The surface this antibody Fv covers on its target, an ABM domain-containing protein, is a hydrophobic patch where helices meet β-strands, with polar and charged side chains around it.

Target sequence: MTVPVVAIFVSKPGKEETLEQLFRGVIEKTHAEEGCIIYQLNRDSENPRRFVWTEEWESRDLLQKHLQSAHIIHLFSELPKYIETSDVMVLDKLAGGQAK

Starting Fv: VH: QVQLVQSGAEVKKPGASVKVSCKASGYGSRLDYMHWVRQAPGQGLEWMGYIDLLDGKTKYNEKFKGKATMTSDTSASTAYMELSSLRSDDTAVYYCARSVYWSGAFDYWGQGTTVTVSS VL: DIVMTQSPSTLSASVGDRVTITCKASQSIYDNLAWYQQKPGKAPKLLISDADNLQSGVPSRFSGSGSGTEFTLTISSLQPDDFATYFCQQHSSTPYTFGQGTKLEIK

The two are predicted to dock like this:
Amino acid sequence: MTVPVVAIFVSKPGKEETLEQLFRGVIEKTHAEEGCIIYQLNRDSENPRRFVWTEEWESRDLLQKHLQSAHIIHLFSELPKYIETSDVMVLDKLAGGQAK
Amino acid sequence: QVQLVQSGAEVKKPGASVKVSCKASGYGSRLDYMHWVRQAPGQGLEWMGYIDLLDGKTKYNEKFKGKATMTSDTSASTAYMELSSLRSDDTAVYYCARSVYWSGAFDYWGQGTTVTVSS
Amino acid sequence: DIVMTQSPSTLSASVGDRVTITCKASQSIYDNLAWYQQKPGKAPKLLISDADNLQSGVPSRFSGSGSGTEFTLTISSLQPDDFATYFCQQHSSTPYTFGQGTKLEIK
Repeated sequence: MTVPVVAIFVSKPGKEETLEQLFRGVIEKTHAEEGCIIYQLNRDSENPRRFVWTEEWESRDLLQKHLQSAHIIHLFSELPKYIETSDVMVLDKLAGGQAK
Repeated sequence: QVQLVQSGAEVKKPGASVKVSCKASGYGSRLDYMHWVRQAPGQGLEWMGYIDLLDGKTKYNEKFKGKATMTSDTSASTAYMELSSLRSDDTAVYYCARSVYWSGAFDYWGQGTTVTVSS
Repeated sequence: DIVMTQSPSTLSASVGDRVTITCKASQSIYDNLAWYQQKPGKAPKLLISDADNLQSGVPSRFSGSGSGTEFTLTISSLQPDDFATYFCQQHSSTPYTFGQGTKLEIK
């Protein structure tokens, strides 16, 4: 069963734009990874500092491989400069999916 | 609201073993490490190692290899540390502490578990 | 192993004073330094990560500075609640190591 992930990052005040560019920088490489089904960057329409990743991975093993990739390790080395808070959930899929 | 709650104090004889638990609740991240830190009476803090809560992989301070064994049960949101072949100089308070993948600082700490080893 | 050396070991000060605690690393740790406060019988509490990153909920009178091998923790106006032992910790490379601690006593 595939693995959904929701990752929420709130930027420090005034760091919204820089954080967005840092996040955008990992999308193309992540889409090319084995097991990446969905890798979507979103922003809370009512809070410009709140970014939300919605992701789906073929397996937990492939998610773990993604987390050890060079582009994600680099992202993680930069995050403390720009984020105020974080909340990451690795989820169990229950029901729903693509609309017909 | 993130809490790390450790198991209660232990009194042991030399040569015995002890297993300390650390249960997490109110967690805001699952990309994190659980660390274990020792504080002997009247002494400073000493890092013992960590367990990666996503994949169960461990890293030990070489000083504690063979003494400490770290495991986790992700379904119970609980990490464990077992100390073997206890000696009197293993008497200390043992803390669990969390870090996220993107910072090596310990942002949440358990209340500590006192282990006393006496003959 | 990276040795962390704090100074002073004990510091006596009055409420309202500006106090500074220094931490020196035996080799460069870049900005990978944390400061903790510990009160008797309690677990340490993180004040500052990454040398100068003040943690949420920590009073703004606390600040950190430094990079490379020398770091400082400053309390701009000492309050009664600041009466504690302070530790620095490097998080640059394993084994992570702590300074020996600085006991801050209020006169």

Every structure and binding outcome here comes from computation, not experiment. HC and LC mark the binder's heavy and light chains, and numbering runs sequentially along each chain rather than following an antibody scheme.

At the start, HC Trp102 in CDR-H3 nestles among target Phe9, Phe76, Leu79, Ile83, Ser86 and Val88, while HC Tyr101 lies against target Leu67 and Phe76. In CDR-H1, HC Leu31 touches target Leu67 and Val88, and HC Arg30 hydrogen bonds to the target backbone at Val88 and Val90. HC Leu54 in CDR-H2 rests on target Gln64. From CDR-L2, LC Asp50 contacts target Pro80 and LC Asn53 hydrogen bonds to target Lys12. Each variant is built on the incumbent, the best design so far.

When you put HC G28K and HC R30I into the binder, predicted affinity falls sharply. HC Gly28 only grazes target Asp87 and Val88, whereas HC Arg30 pairs its backbone with that strand. Added bulk at one position or β-branching at the other could disturb the pairing, but the variant has no reliable pose to check this against. Both mutations are dropped.

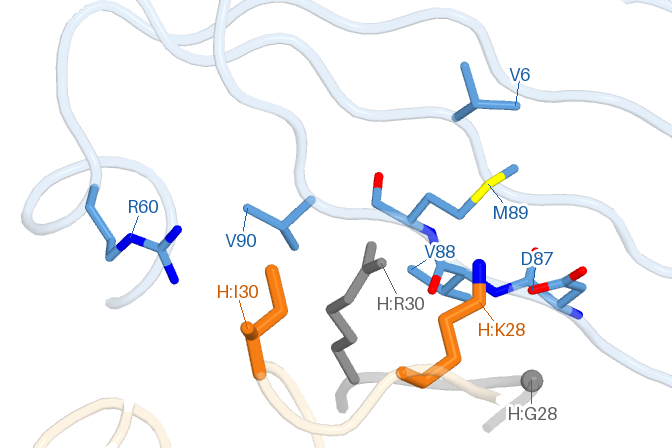
HC R30I and G28K overlaid on the starting pose near target Asp87, Val88 and Val90, with old side chains gray, new ones orange and target residues blue. Only one of the repeated predictions is pictured each time, with dashes for its possible hydrogen bonds; only those that persist from model to model count as bonds in the text.

The expected effect of HC R30N with HC L54W is strongly detrimental, so the starting design stays. The variant cannot be placed confidently on the target. Asparagine may be too short to replace arginine's bond to target Val90, or tryptophan too large for the space beside target Gln64; the pair doesn't tell you which.

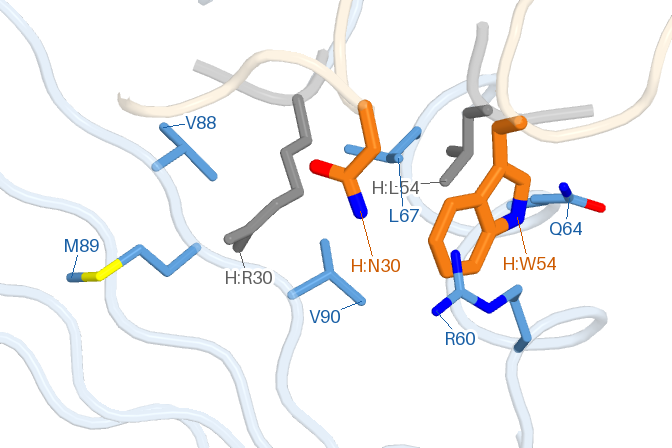
HC L54W and R30N overlaid on the starting pose, with target Arg60, Gln64, Val88 and Val90.

With HC G104L and LC Y96F, the binder is predicted to grip the target about the same. These positions, in CDR-H3 and CDR-L3, make no lasting target contact before or after, which probably explains why adding a side chain and removing a hydroxyl matter so little. Neither mutation is kept.

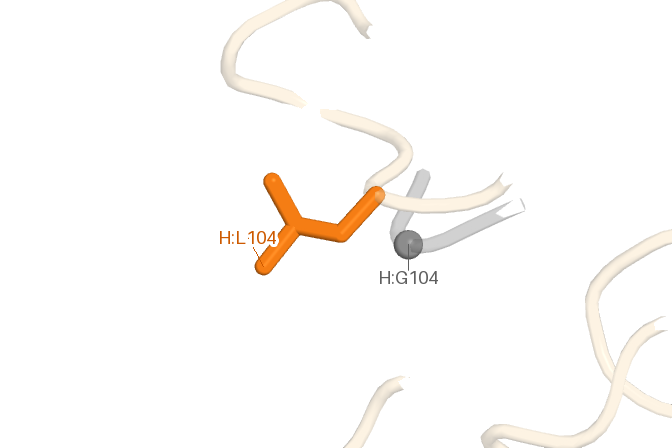
HC G104L, with no target residue close enough to draw.

Put in HC G28Y and HC Y101E, and computed affinity drops steeply. No dependable pose emerges. Glutamate replaces the ring lying on target Leu67 and Phe76 with a charge that would be costly to bury there. That is a plausible cause, although tyrosine could also crowd the CDR-H1 loop where glycine sat. The incumbent stands.

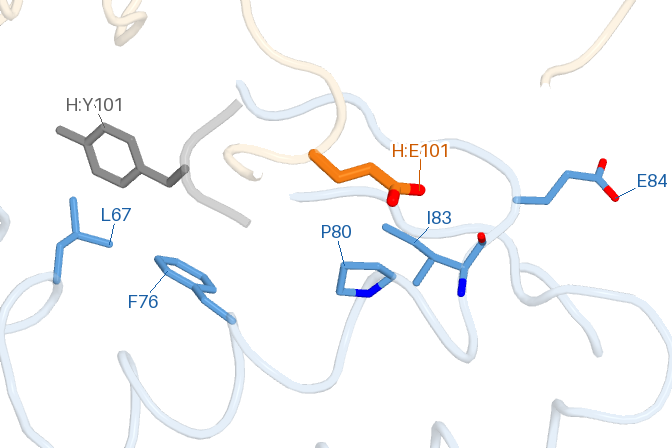
HC Y101E overlaid on the starting pose beside target Leu67 and Phe76.

For HC V100K plus HC W102Y, the predicted effect on affinity is severely detrimental. HC Val100 has no stable target contact, but HC Trp102 fills the heart of the hydrophobic patch, and tyrosine's smaller ring would likely cover less of it. A new charge nearby may hurt too. The variant's binding geometry is uncertain, and it is discarded.

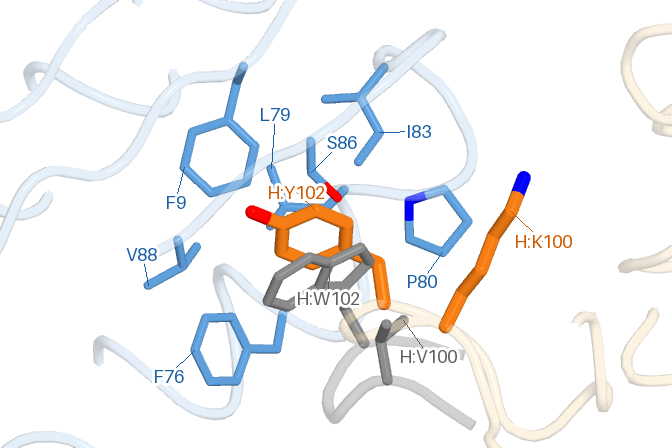
HC W102Y and V100K overlaid on the starting pose, with target Phe9, Phe76, Leu79 and Val88.

With HC S29N and LC T94L, the modelled grip improves. HC Ser29 only brushes target Asp87 and Val88, whereas asparagine settles against target Val90 and hydrogen bonds to its backbone, including a main-chain pairing. HC Arg30 also gains a salt bridge to target Asp87, and HC Leu54 reaches target Arg60. LC position 94, in CDR-L3, makes no persistent contact either way, so HC S29N is the likelier contributor, though it is not tested alone. Both carry forward.

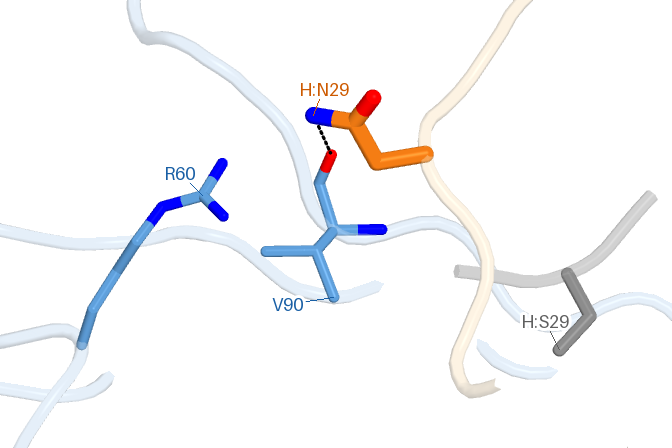
HC S29N near target Arg60 and Val90, with the old binder overlaid on the new pose.

When you combine HC Y27V, N29W and R30G, predicted affinity plunges. This removes the asparagine bonded to target Val90 and the arginine paired with target Asp87. HC Tyr27 does not engage the target but may support the loop's shape. With CDR-H1 so altered and no trustworthy pose, you can't single out a cause, and the incumbent remains.

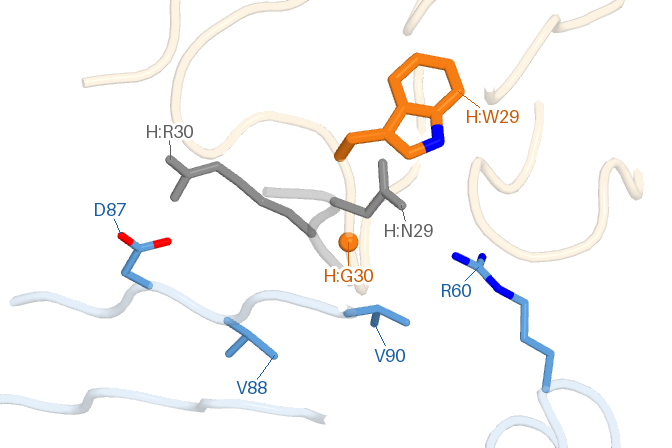
HC N29W and R30G overlaid on the earlier pose, near target Asp87, Val88 and Val90.

The computed effect of HC Y101W alone is strongly detrimental. Tyrosine fits against target Leu67 and Phe76, while the tryptophan variant finds no convincing placement. Being aromatic is apparently not enough here: the larger indole may simply be the wrong shape. Tyrosine stays.

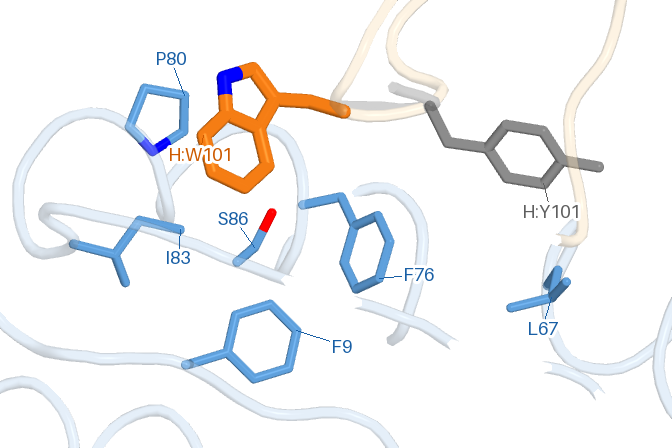
HC Y101W, with target Phe9, Leu67, Phe76 and Pro80.

With just HC L31V, the binder is expected to hold the target far less well. Leucine spans target Leu67 on a helix and Val88 on a strand. Valine is still hydrophobic but is shorter and β-branched, so it probably cannot bridge them, though no reliable pose confirms this. Leucine is retained.

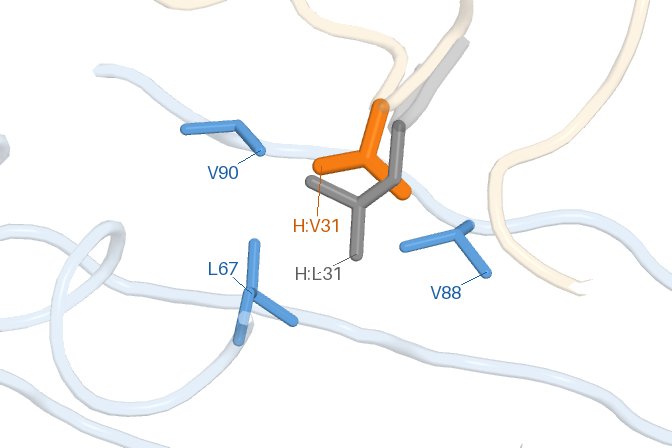
HC L31V beside target Leu67, Val88 and Val90.

When you introduce HC L54F and LC Y30S, predicted affinity rises. Where leucine touches target Arg60 and Gln64, phenylalanine also reaches Leu63, Leu67 and Val90 and makes a backbone hydrogen bond to Arg60. Next door, HC Asp55 gains a hydrogen bond to target Gln64. The ring seems to fill hydrophobic space that leucine leaves open. LC position 30 in CDR-L1 has no sustained contact in either form, so its share is unknown. This variant becomes the incumbent.

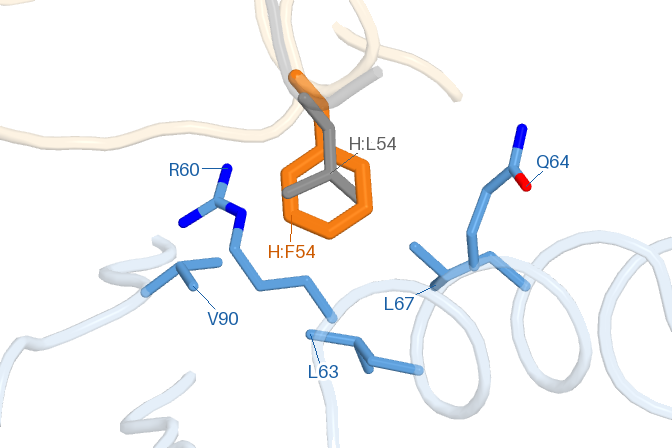
HC L54F among target Arg60, Leu63, Gln64, Leu67 and Val90.

Taken together, HC T58A, HC V100L and LC N32K have a beneficial effect on modelled affinity. In CDR-L1, the long LC Lys32 hydrogen bonds to the backbone of target Ser77, which asparagine did not reach. HC Leu100 now skims target Ser86, while HC position 58 stays out of contact. The lysine offers the clearest explanation, but the contributions aren't separated. All three are kept.

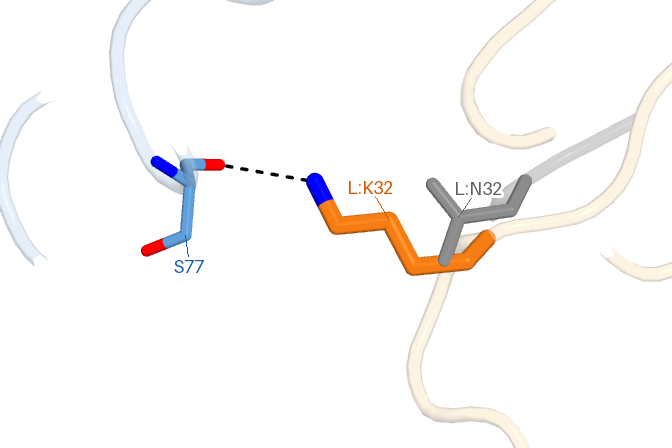
LC N32K and target Ser77.

With HC L100T, the predicted grip weakens. Leucine's light touch on target Ser86 disappears with the shorter, more polar threonine. So faint a contact hardly explains the loss, and leucine may also help shape CDR-H3. The incumbent keeps it.

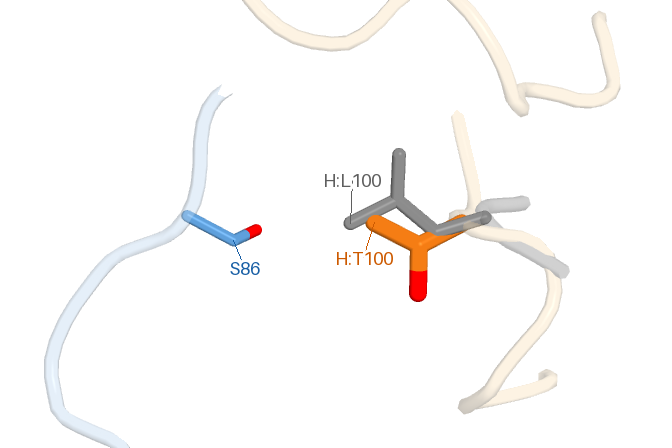
HC L100T and target Ser86.

Put HC N29I and LC N53W into the binder, and computed affinity falls a long way. By now HC Asn29 merely grazes target Val88, as does isoleucine. LC Asn53, however, hydrogen bonds to target Lys12 and the Pro80 backbone, and tryptophan trades those bonds for packing against target Lys12 and Glu84. The bond from HC Asp55 to target Gln64 also goes. Lost polar contacts plausibly outweigh the new packing, and neither mutation is adopted.

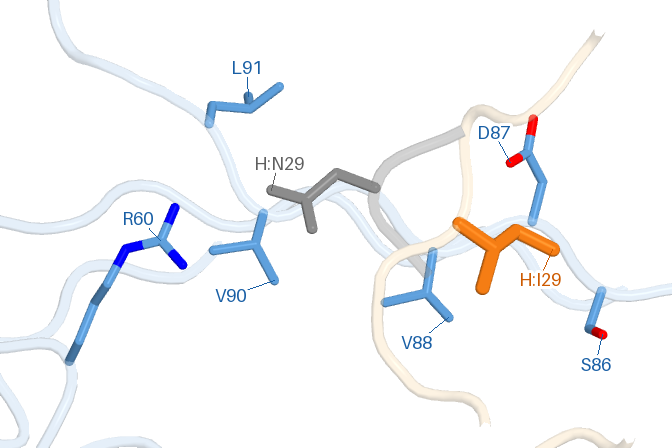
HC N29I near target Asp87, Val88 and Val90.

The expected effect of HC N29S, HC F54L and LC N53D is detrimental. Serine makes only glancing contact with target Asp87 and Val88. Leucine keeps target Gln64 and Val90 but gives up Arg60, Leu63 and Leu67, and HC Asp55 again loses its hydrogen bond. LC Asp53 swaps asparagine's hydrogen bonds for a salt bridge to target Lys12, and HC Arg30 picks up contact with target Val90, but these apparently don't compensate. The incumbent is unchanged.

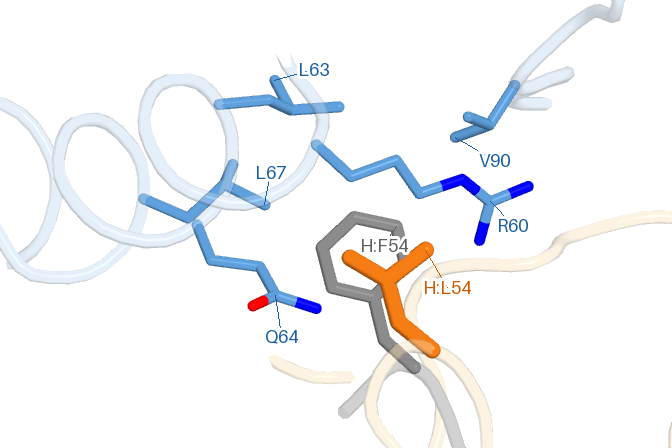
HC F54L, with target Arg60, Leu63, Gln64, Leu67 and Val90.

With HC S103L, the binder is predicted to grip the target better. Serine makes no consistent contact, and leucine only just reaches target Pro80, but neighbouring HC Trp102 gains a hydrogen bond to target Ser86. The benefit may therefore be indirect, with leucine helping to seat the tryptophan. The mutation is kept.

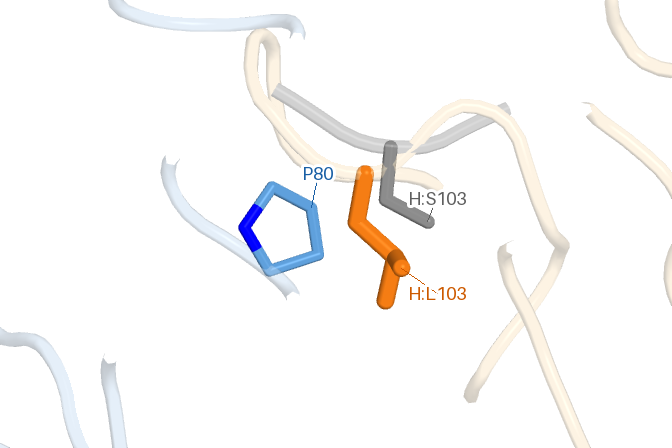
HC S103L beside target Pro80.

That variant is the best overall, with predicted binding far better than the starting design's. It carries HC S29N, L54F, T58A, V100L and S103L, plus LC Y30S, N32K and T94L.

Final Fv: VH: QVQLVQSGAEVKKPGASVKVSCKASGYGNRLDYMHWVRQAPGQGLEWMGYIDLFDGKAKYNEKFKGKATMTSDTSASTAYMELSSLRSDDTAVYYCARSLYWLGAFDYWGQGTTVTVSS VL: DIVMTQSPSTLSASVGDRVTITCKASQSISDKLAWYQQKPGKAPKLLISDADNLQSGVPSRFSGSGSGTEFTLTISSLQPDDFATYFCQQHSSLPYTFGQGTKLEIK

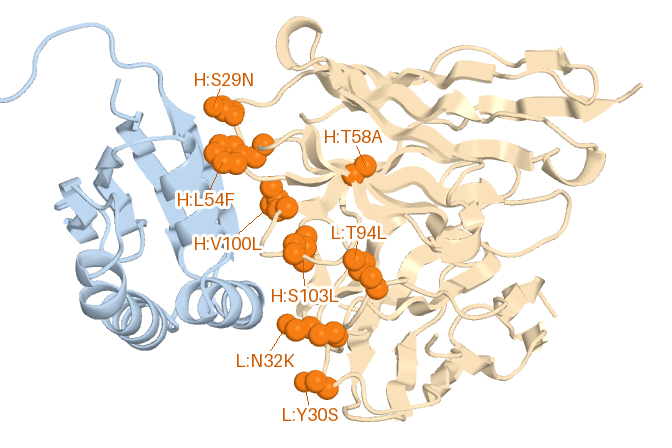
The final complex, with the target pale blue, the binder pale orange and side chains that differ from the start as orange spheres.

What the predictions favor on this target is a closely fitted hydrophobic core. That means HC Trp102 against target Phe9, Phe76, Leu79 and Val88; HC Tyr101 on target Leu67 and Phe76; HC Leu31 bridging target Leu67 and Val88; and HC Phe54 between the target's Arg60–Leu67 stretch and Val90. Leucines at HC 100 and 103 are favored beside this core despite making little contact.

At the rim, the favored design supplies polar partners: HC Asp55 for target Gln64, LC Lys32 for the target Ser77 backbone, and LC Asn53 for target Lys12 and Pro80. LC Asp31 and Asp52 form salt bridges with target Lys81, though no variant tests them.

The predictions argue most directly against valine at HC 31, tryptophan at HC 101 and threonine at HC 100. Less certainly, since these changes only come in combinations, they also disfavor replacing HC Gly28, HC Arg30 or LC Asn53, shrinking HC Trp102 or Phe54, putting bulky hydrophobes at HC 29, and placing a charge at HC 101.